Designing a minibinder against an MmcQ/YjbR family protein

Let's begin with a tyrosine. It sits on a loop of an MmcQ/YjbR family DNA-binding protein from Neisseriales, our target, and a large share of the binder gathers around it.

Target sequence: MAEHAAALPGATADIKWGDNLVFSVGDRMFALFRPIGAPDSLWCKVDPARFLELTDIPGVRPAPYLARASWICIDSPAALPPETLAELLLDAHRLVAAKLSKKRRQALGLP
Starting minibinder: MEEYLRAAEEYAAAMRRAVRDHPPGSPEAMSLVRITLQVYIDELADSLDELAGSGEEELIRAIRDLYEEGKALKRRYEEALARS

The two are predicted to dock like this:
Amino acid sequence: MAEHAAALPGATADIKWGDNLVFSVGDRMFALFRPIGAPDSLWCKVDPARFLELTDIPGVRPAPYLARASWICIDSPAALPPETLAELLLDAHRLVAAKLSKKRRQALGLP
Amino acid sequence: MEEYLRAAEEYAAAMRRAVRDHPPGSPEAMSLVRITLQVYIDELADSLDELAGSGEEELIRAIRDLYEEGKALKRRYEEALARS
């Protein structure tokens, strides 16, 4: 899954706040992976309109403190089909990139 | 417009809660609180960008105050972590 996030247009990856692998676009975070080598959660931004349906899925929860920002926590990579995880990462990137200024999007090669 | 302020107030409340629940000096404080602060600071910045030029001066000021509060929480929290 991290390879899918890294391949998105304008995406950058950083290790932040301990061992979190954080993906950003235009200096705005859209996803993070908890420590490498643990069956740790993937956190990502989701469409507010989908938040309740997504968090009803077994293994998907509101990210700690971040429900109001519509961030979810996925307990393990096995909680969802790989195709669904890839779609969520693409959507997270799209949602966050859309908030960037027109100049910023253009500089990053984004629509 | 009232949706922007309500959201901003909820963001600030969540930031305050995270800092209150996890005082500086723990590994959890480094990860959980700093992630929380950064996400909400970014949300507030995005709201201000969306409202720029709208003419909603009182709304913009109220949200900017909450944004500045969030940044101050982040600075104080990170300063306290550096000393622990």

That tyrosine is Y65, with P64 and L66 on either side. Around it the target shows two kinds of chemistry. There are aromatic rings at W17, W43 and W71, and there are positive charges at R28, R34, K45, R68 and K99. The starting binder answers with two helices. From helix 1, E10 and Y11 lie against R68, while R17, A18 and D21 meet Y65. From helix 2, I35 sits among W17, L32 and W43 of the target, V39 covers L66 and W71, and the acids E43, D46 and E50 pair with K45, R28 and K99.

Structures and outcomes alike are computed by a prediction model, and no experiment has confirmed any of them. Each candidate is compared with the incumbent, the best design so far, and replaces it only by ranking higher. Try guessing each result before you hear it.

1. The first candidate carries two neighboring swaps on helix 2, D42Y and E43I. In the incumbent, D42 lies against the target's R28, while E43 forms a salt bridge with K45 and touches A69. The modelled interface deteriorates, so the incumbent stays. Y42 still covers R28 and I43 still meets A69, but the K45 salt bridge is gone, and the unedited D46 loses K99. Isoleucine has no charge to offer K45, which may be part of the reason, though the two swaps are not separated.

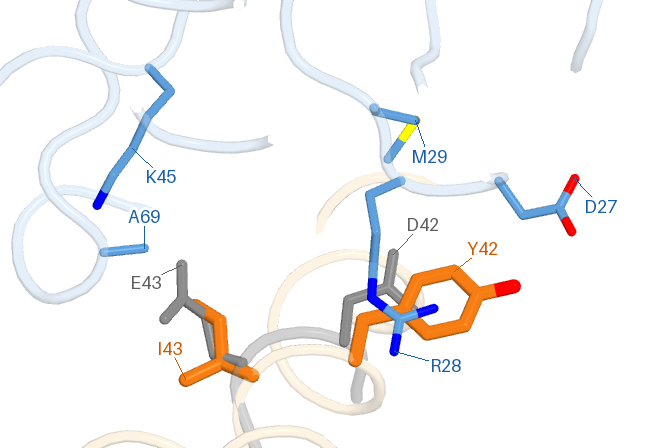
Close-up of D42Y and E43I, with the old side chains in gray, the new ones in orange and target residues including R28, K45 and A69 in blue. Here and below, any dashes link polar atoms that lie close in one sampled model; a bond that most other predictions lack is treated as absent in the text.

2. Next come E10L on helix 1 and T36K on helix 2. E10 rests on the target's R68, and T36 rests on Y65 and L66. This pair brings a large predicted loss, and the incumbent holds. L10 hardly reaches R68. K36 keeps its neighbors and adds P64, while D42 and E43 pick up new polar contacts with M29 and K99. Against that, A18 and D21 no longer pack against Y65, and L32 lets go of P64. An extra positive charge may suit this basic surface poorly, but the pair leaves each swap's share unknown.

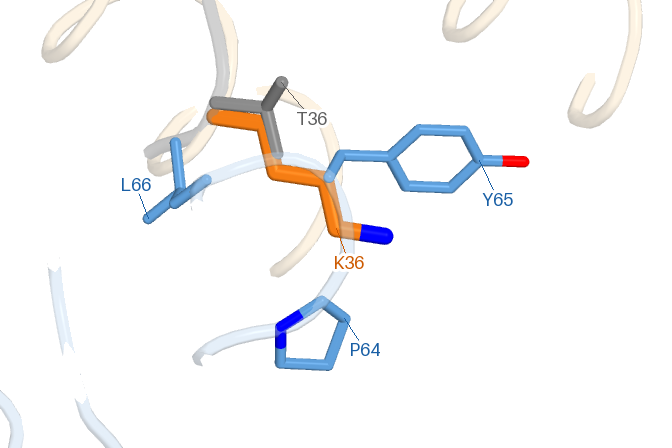
Close-up of T36K beside the target's P64, Y65 and L66.

3. The third candidate makes one swap near the end of helix 1, D21H. D21 both hydrogen-bonds to Y65 and packs against it. The modelled interaction comes out about as strong as before, and the incumbent remains. H21 keeps the hydrogen bond but loses the packing. Histidine is also polar, which probably lets it stand in for aspartate here.

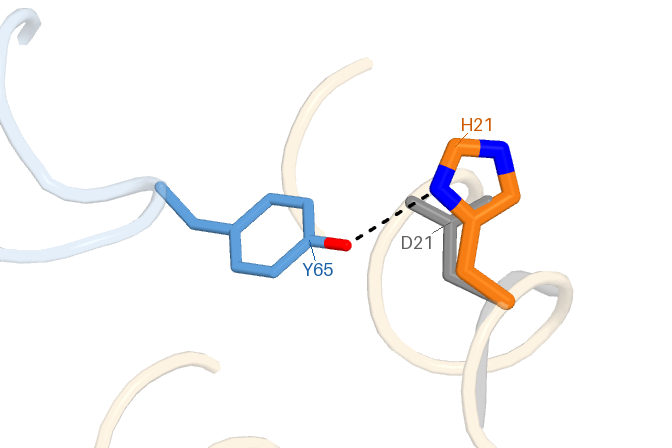
Close-up of D21H beside the target's Y65.

4. We return to position 42 on helix 2 with D42N alone. The old aspartate packs against the target's R28. The candidate ranks level with the incumbent, which is kept. N42 covers R28 much as D42 does. The two side chains are close in size and both polar, so the missing charge seems to matter little at this spot.

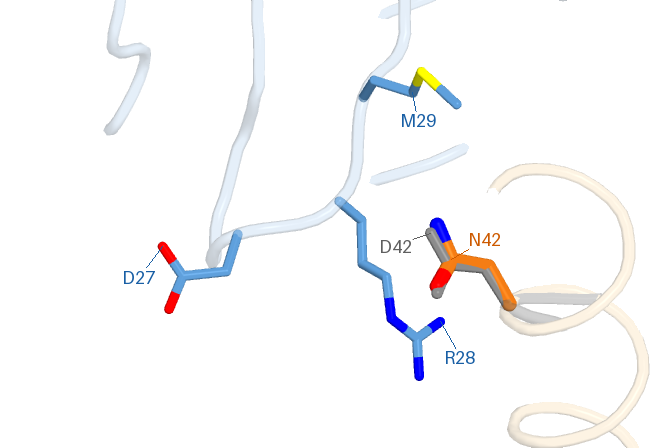
Close-up of D42N near the target's D27, R28 and M29.

5. Now two swaps on helix 2, E43F and A45L. E43 holds K45 by a salt bridge and touches A69, whereas A45 has only marginal contact with R28. The pair is expected to reduce affinity greatly, so it is dropped. F43 lies on K45 and A69, and L45 now covers R28, yet Y40 loses R68 and D46 loses K99. One plausible reading is that nonpolar contact with K45 does not replace the lost charge pairing. The swaps were made together, so this remains open.

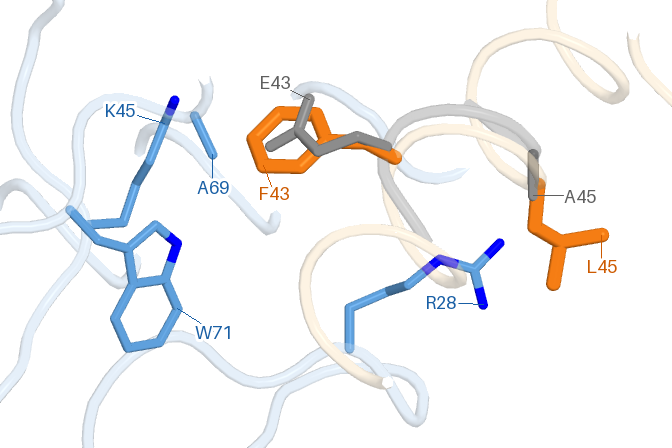
Close-up of E43F and A45L, with the target's R28, K45, A69 and W71.

6. Here is a single swap on helix 1, A18L. The small alanine packs directly against Y65. The modelled interface deteriorates sharply, and the incumbent stays. L18 still packs against Y65, but L32, across on helix 2, no longer does. The larger side chain probably crowds a space that alanine fits.

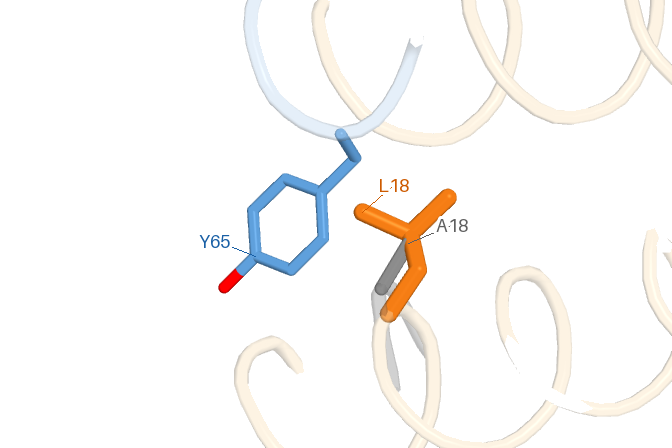
Close-up of A18L beside the target's Y65.

7. Position 42 gets a nonpolar side chain in D42L. As before, the residue being replaced packs against R28. The result is a tie, and the incumbent is retained. L42 stays on R28, but S31 loses its hydrogen bonds to N20 and to the backbone of W17, and D46 loses K99. Those losses would suggest a poorer rank, so the contacts do not explain the level result.

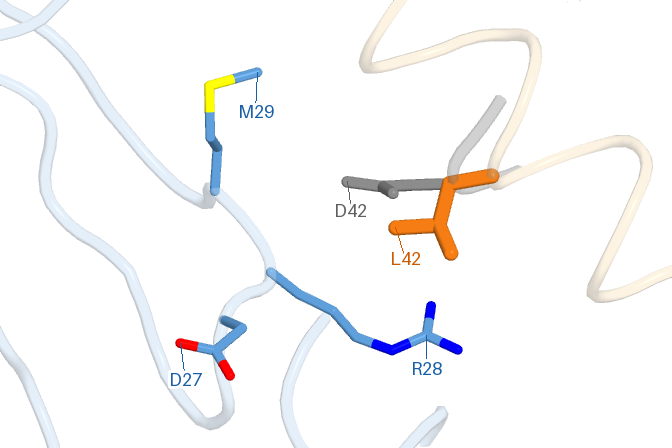
Close-up of D42L near the target's D27, R28 and M29.

8. A45Y puts a large aromatic residue on helix 2, where A45 only grazes the target's R28. No real change is predicted, and the incumbent carries on. Y45 also only grazes R28, and S31 gives up its hydrogen bond to the W17 backbone. The new ring finds little to touch, which fits a flat outcome.

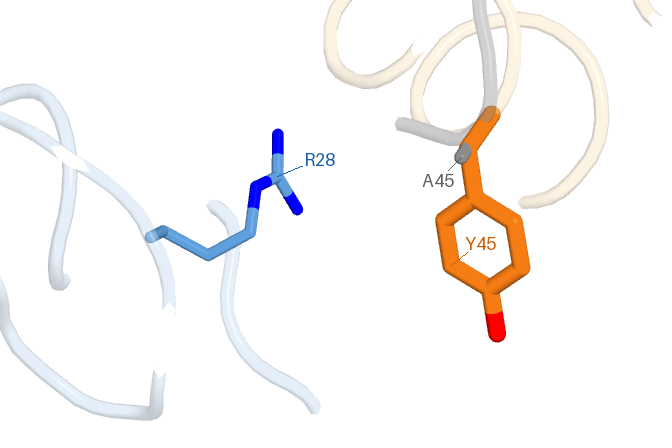
Close-up of A45Y beside the target's R28.

9. At the start of helix 2, this candidate makes the swap S31N. S31 hydrogen-bonds to N20 and to the backbone of W17. The modelled interaction is neither clearly stronger nor weaker, so the incumbent stands. N31 keeps the bond to N20, loses the one to W17, and packs against the target's R34. Asparagine is polar too, and the exchange of contacts may roughly balance.

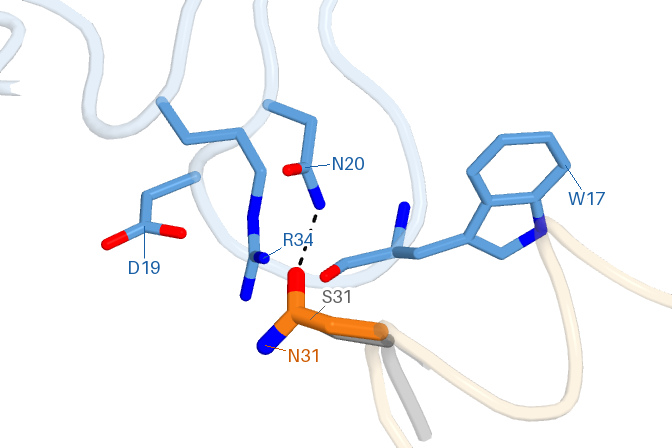
Close-up of S31N near the target's W17, D19, N20 and R34.

10. A18L returns, this time together with V39F on helix 2. A18 packs against Y65, and V39 against L66 and W71. The candidate ranks far lower, and the incumbent is unchanged. L18 remains on Y65. F39 covers M29, L66 and A69 but leaves W71, and D21 loses Y65 altogether while Y11 loses R68. Since A18L alone also falls far, added bulk at 18 likely accounts for much of this. The share of V39F cannot be read.

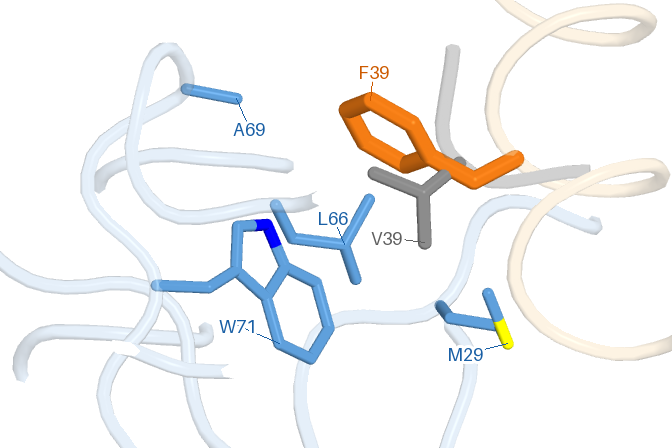
Close-up of V39F with the target's M29, L66, A69 and W71.

11. The next pair is A18M on helix 1 and E43S on helix 2. Again A18 meets Y65, while E43 pairs with K45 and touches A69. A predicted loss follows, and the incumbent keeps its place. M18 packs against Y65, L32 loses that same tyrosine, and S43 makes no lasting contact with the target. Serine is short and uncharged, so it cannot replace the salt bridge, but the larger residue at 18 may contribute as well.

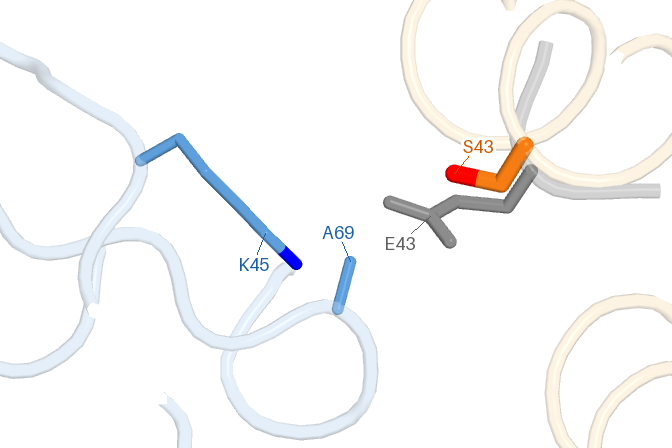
Close-up of E43S near the target's K45 and A69.

12. This candidate combines A14I on helix 1 with D46N on helix 2. A14 scarcely contacts Y65. D46 forms a salt bridge with R28 and packs against K99. The modelled interface improves, and the design carrying both swaps becomes the new incumbent. I14 now packs against Y65 and R68, and N46 keeps R28 through a hydrogen bond and stays on K99, although D21 loses its packing on Y65. Isoleucine's larger nonpolar surface may help, but the two swaps are never tested apart.

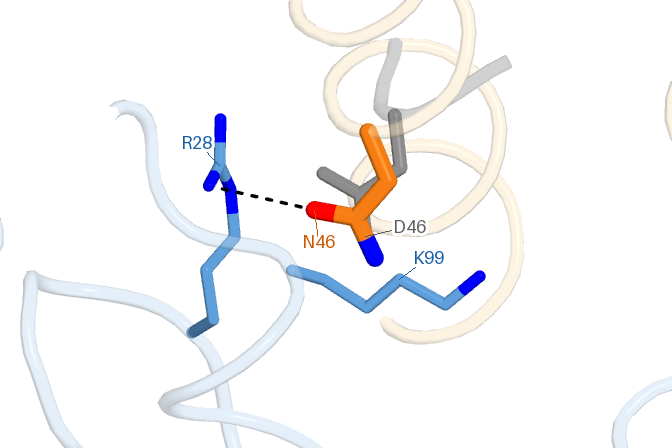
Close-up of D46N beside the target's R28 and K99.

13. Working from the new incumbent, we try E10Q on helix 1. In this design E10 forms a salt bridge with the target's R68. The swap leaves the ranking about where it was, and the incumbent is kept. Q10 hydrogen-bonds to R68 and packs against it. Glutamine is nearly the same size and still polar, which may be enough at this position.

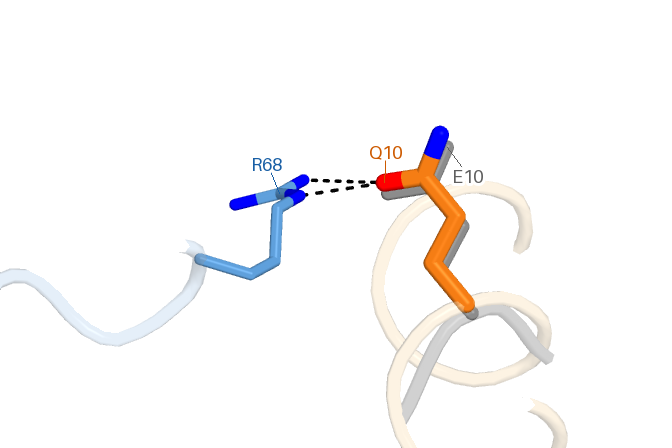
Close-up of E10Q beside the target's R68.

14. Two swaps again, Y11W on helix 1 and E43M on helix 2. Y11 packs against R68, and E43 has its salt bridge with K45 and its contact with A69. Affinity is expected to drop substantially, so the incumbent stays. W11 finds no stable partner on the target, and M43 keeps only A69. Elsewhere, M30 loses W17 and Y40 loses R68. Methionine cannot pair with K45's charge, which may matter, but the two effects are not separated.

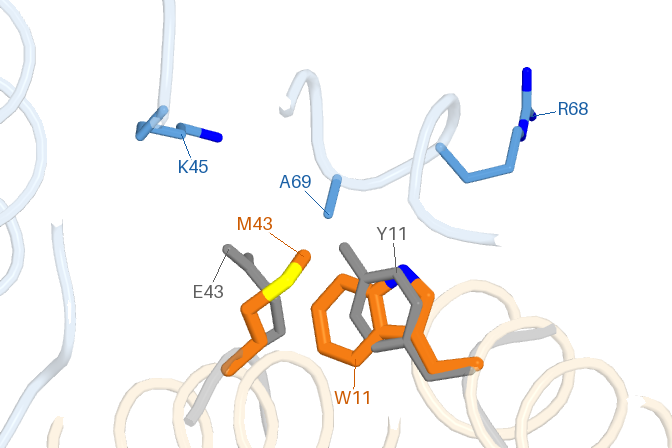
Close-up of E43M and Y11W with the target's K45, R68 and A69.

15. V39M is tested by itself on helix 2, where V39 packs against L66 and W71. The candidate ranks lower, and the incumbent holds. M39 actually keeps both partners and adds M29 and A69. Around it, however, T36 loses L66, E43 loses its salt bridge with K45, and N46 loses K99. The longer side chain perhaps disturbs its neighbors by more than its own contacts repay.

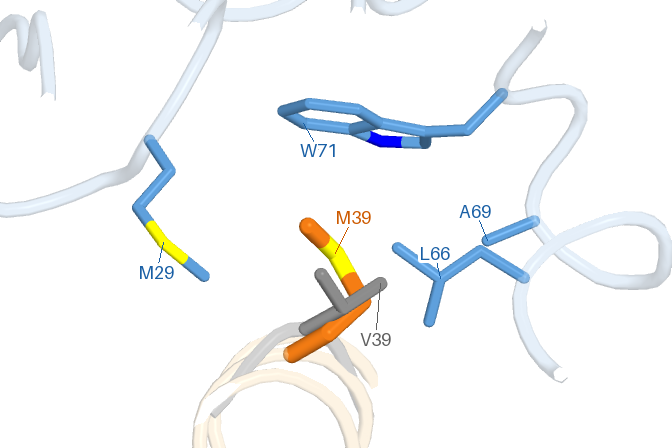
Close-up of V39M with the target's M29, L66, A69 and W71.

16. A45D places an acid on helix 2 where alanine only brushes R28. It ends level with the incumbent, which is not replaced. D45 does form a salt bridge with R28, as opposite charges can, while N46 loses its packing on K99. The gain and the loss may offset each other.

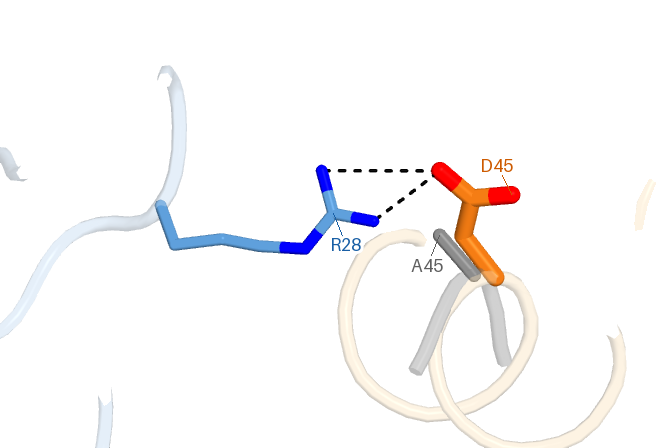
Close-up of A45D beside the target's R28.

17. Further along helix 2, the swap is E50G. E50 forms a salt bridge with the target's K99. Removing it makes no clear difference to the modelled interaction, and the incumbent continues. G50, having no side chain, contacts nothing; I35 gains the target's R34, and M30 loses W17. The K99 salt bridge from this position seems to add little in the model.

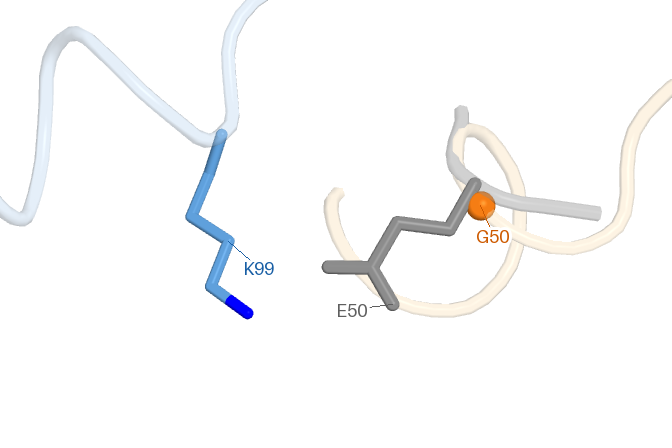
Close-up of E50G beside the target's K99.

18. Now R34I, early in helix 2. The binder's R34 packs against W17. This time there is a predicted gain, and the candidate becomes the incumbent. I34 stays on W17, where helix 3 now joins it: E78 hydrogen-bonds to W17 and L81 packs against it. I35 also gains the target's own R34. In exchange, R17 loses Y65, M30 loses W17 and L32 loses P64. A nonpolar side chain probably suits the tryptophan, and it removes a positive charge from a basic site.

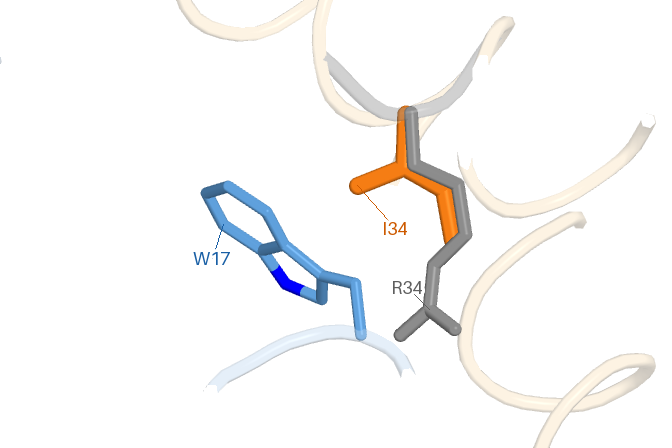
Close-up of R34I beside the target's W17.

19. The last candidate pairs I34K on helix 2 with L81F on helix 3. Both old residues pack against W17. The modelled interface becomes much weaker, and the incumbent survives. K34 still lies on W17, but F81 makes no steady contact, and S31 and E78 both lose their hydrogen bonds to W17, though L32 regains P64. A positive charge at 34 may again be unwelcome, but L81F could be equally to blame.

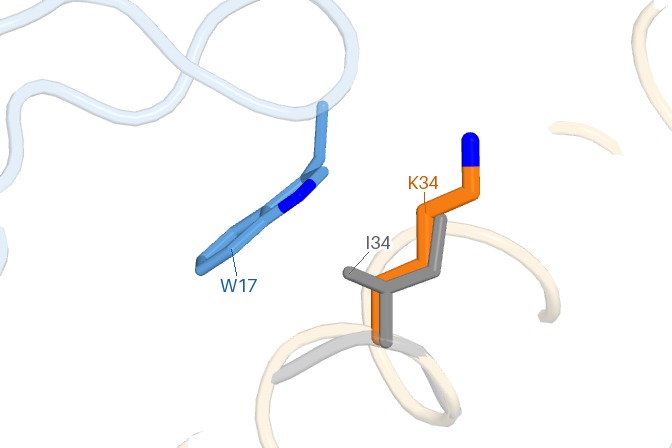
Close-up of I34K beside the target's W17.

The best design is therefore the starting binder with A14I, D46N and R34I, and it ranks far above the start.

Final design: MEEYLRAAEEYAAIMRRAVRDHPPGSPEAMSLVIITLQVYIDELANSLDELAGSGEEELIRAIRDLYEEGKALKRRYEEALARS

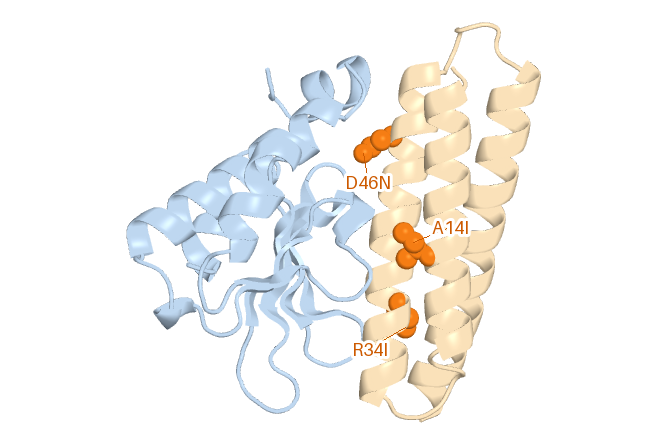
The whole final complex, with the target in pale blue, the binder in pale orange and the side chains that differ from the start as orange spheres.

What does this target want from a binder? Around Y65, the predictions favor a small residue at 18, since leucine there costs a great deal on its own. They also favor a polar residue at 21, where aspartate and histidine do equally well. Isoleucine at 14 adds nonpolar contact with Y65 and R68, but its benefit is tied to D46N.

On W17, they favor a nonpolar side chain at 34, where isoleucine beats arginine, with support from E78 and L81 on helix 3. Against L66 and W71, valine at 39 is the safer choice, because methionine reaches more of the target and still ranks lower.

For the basic residues, keep glutamate at 43 facing K45. Every replacement tried there comes with a loss, but always beside another swap, so this advice is provisional. At 10, glutamate or glutamine serves for R68. Positions 42, 45 and 50 tolerate single swaps, so they are poor places to expect large gains. Above all, the predictions advise against adding bulk where the fit is already close, and against judging a swap only by the new contacts it makes itself.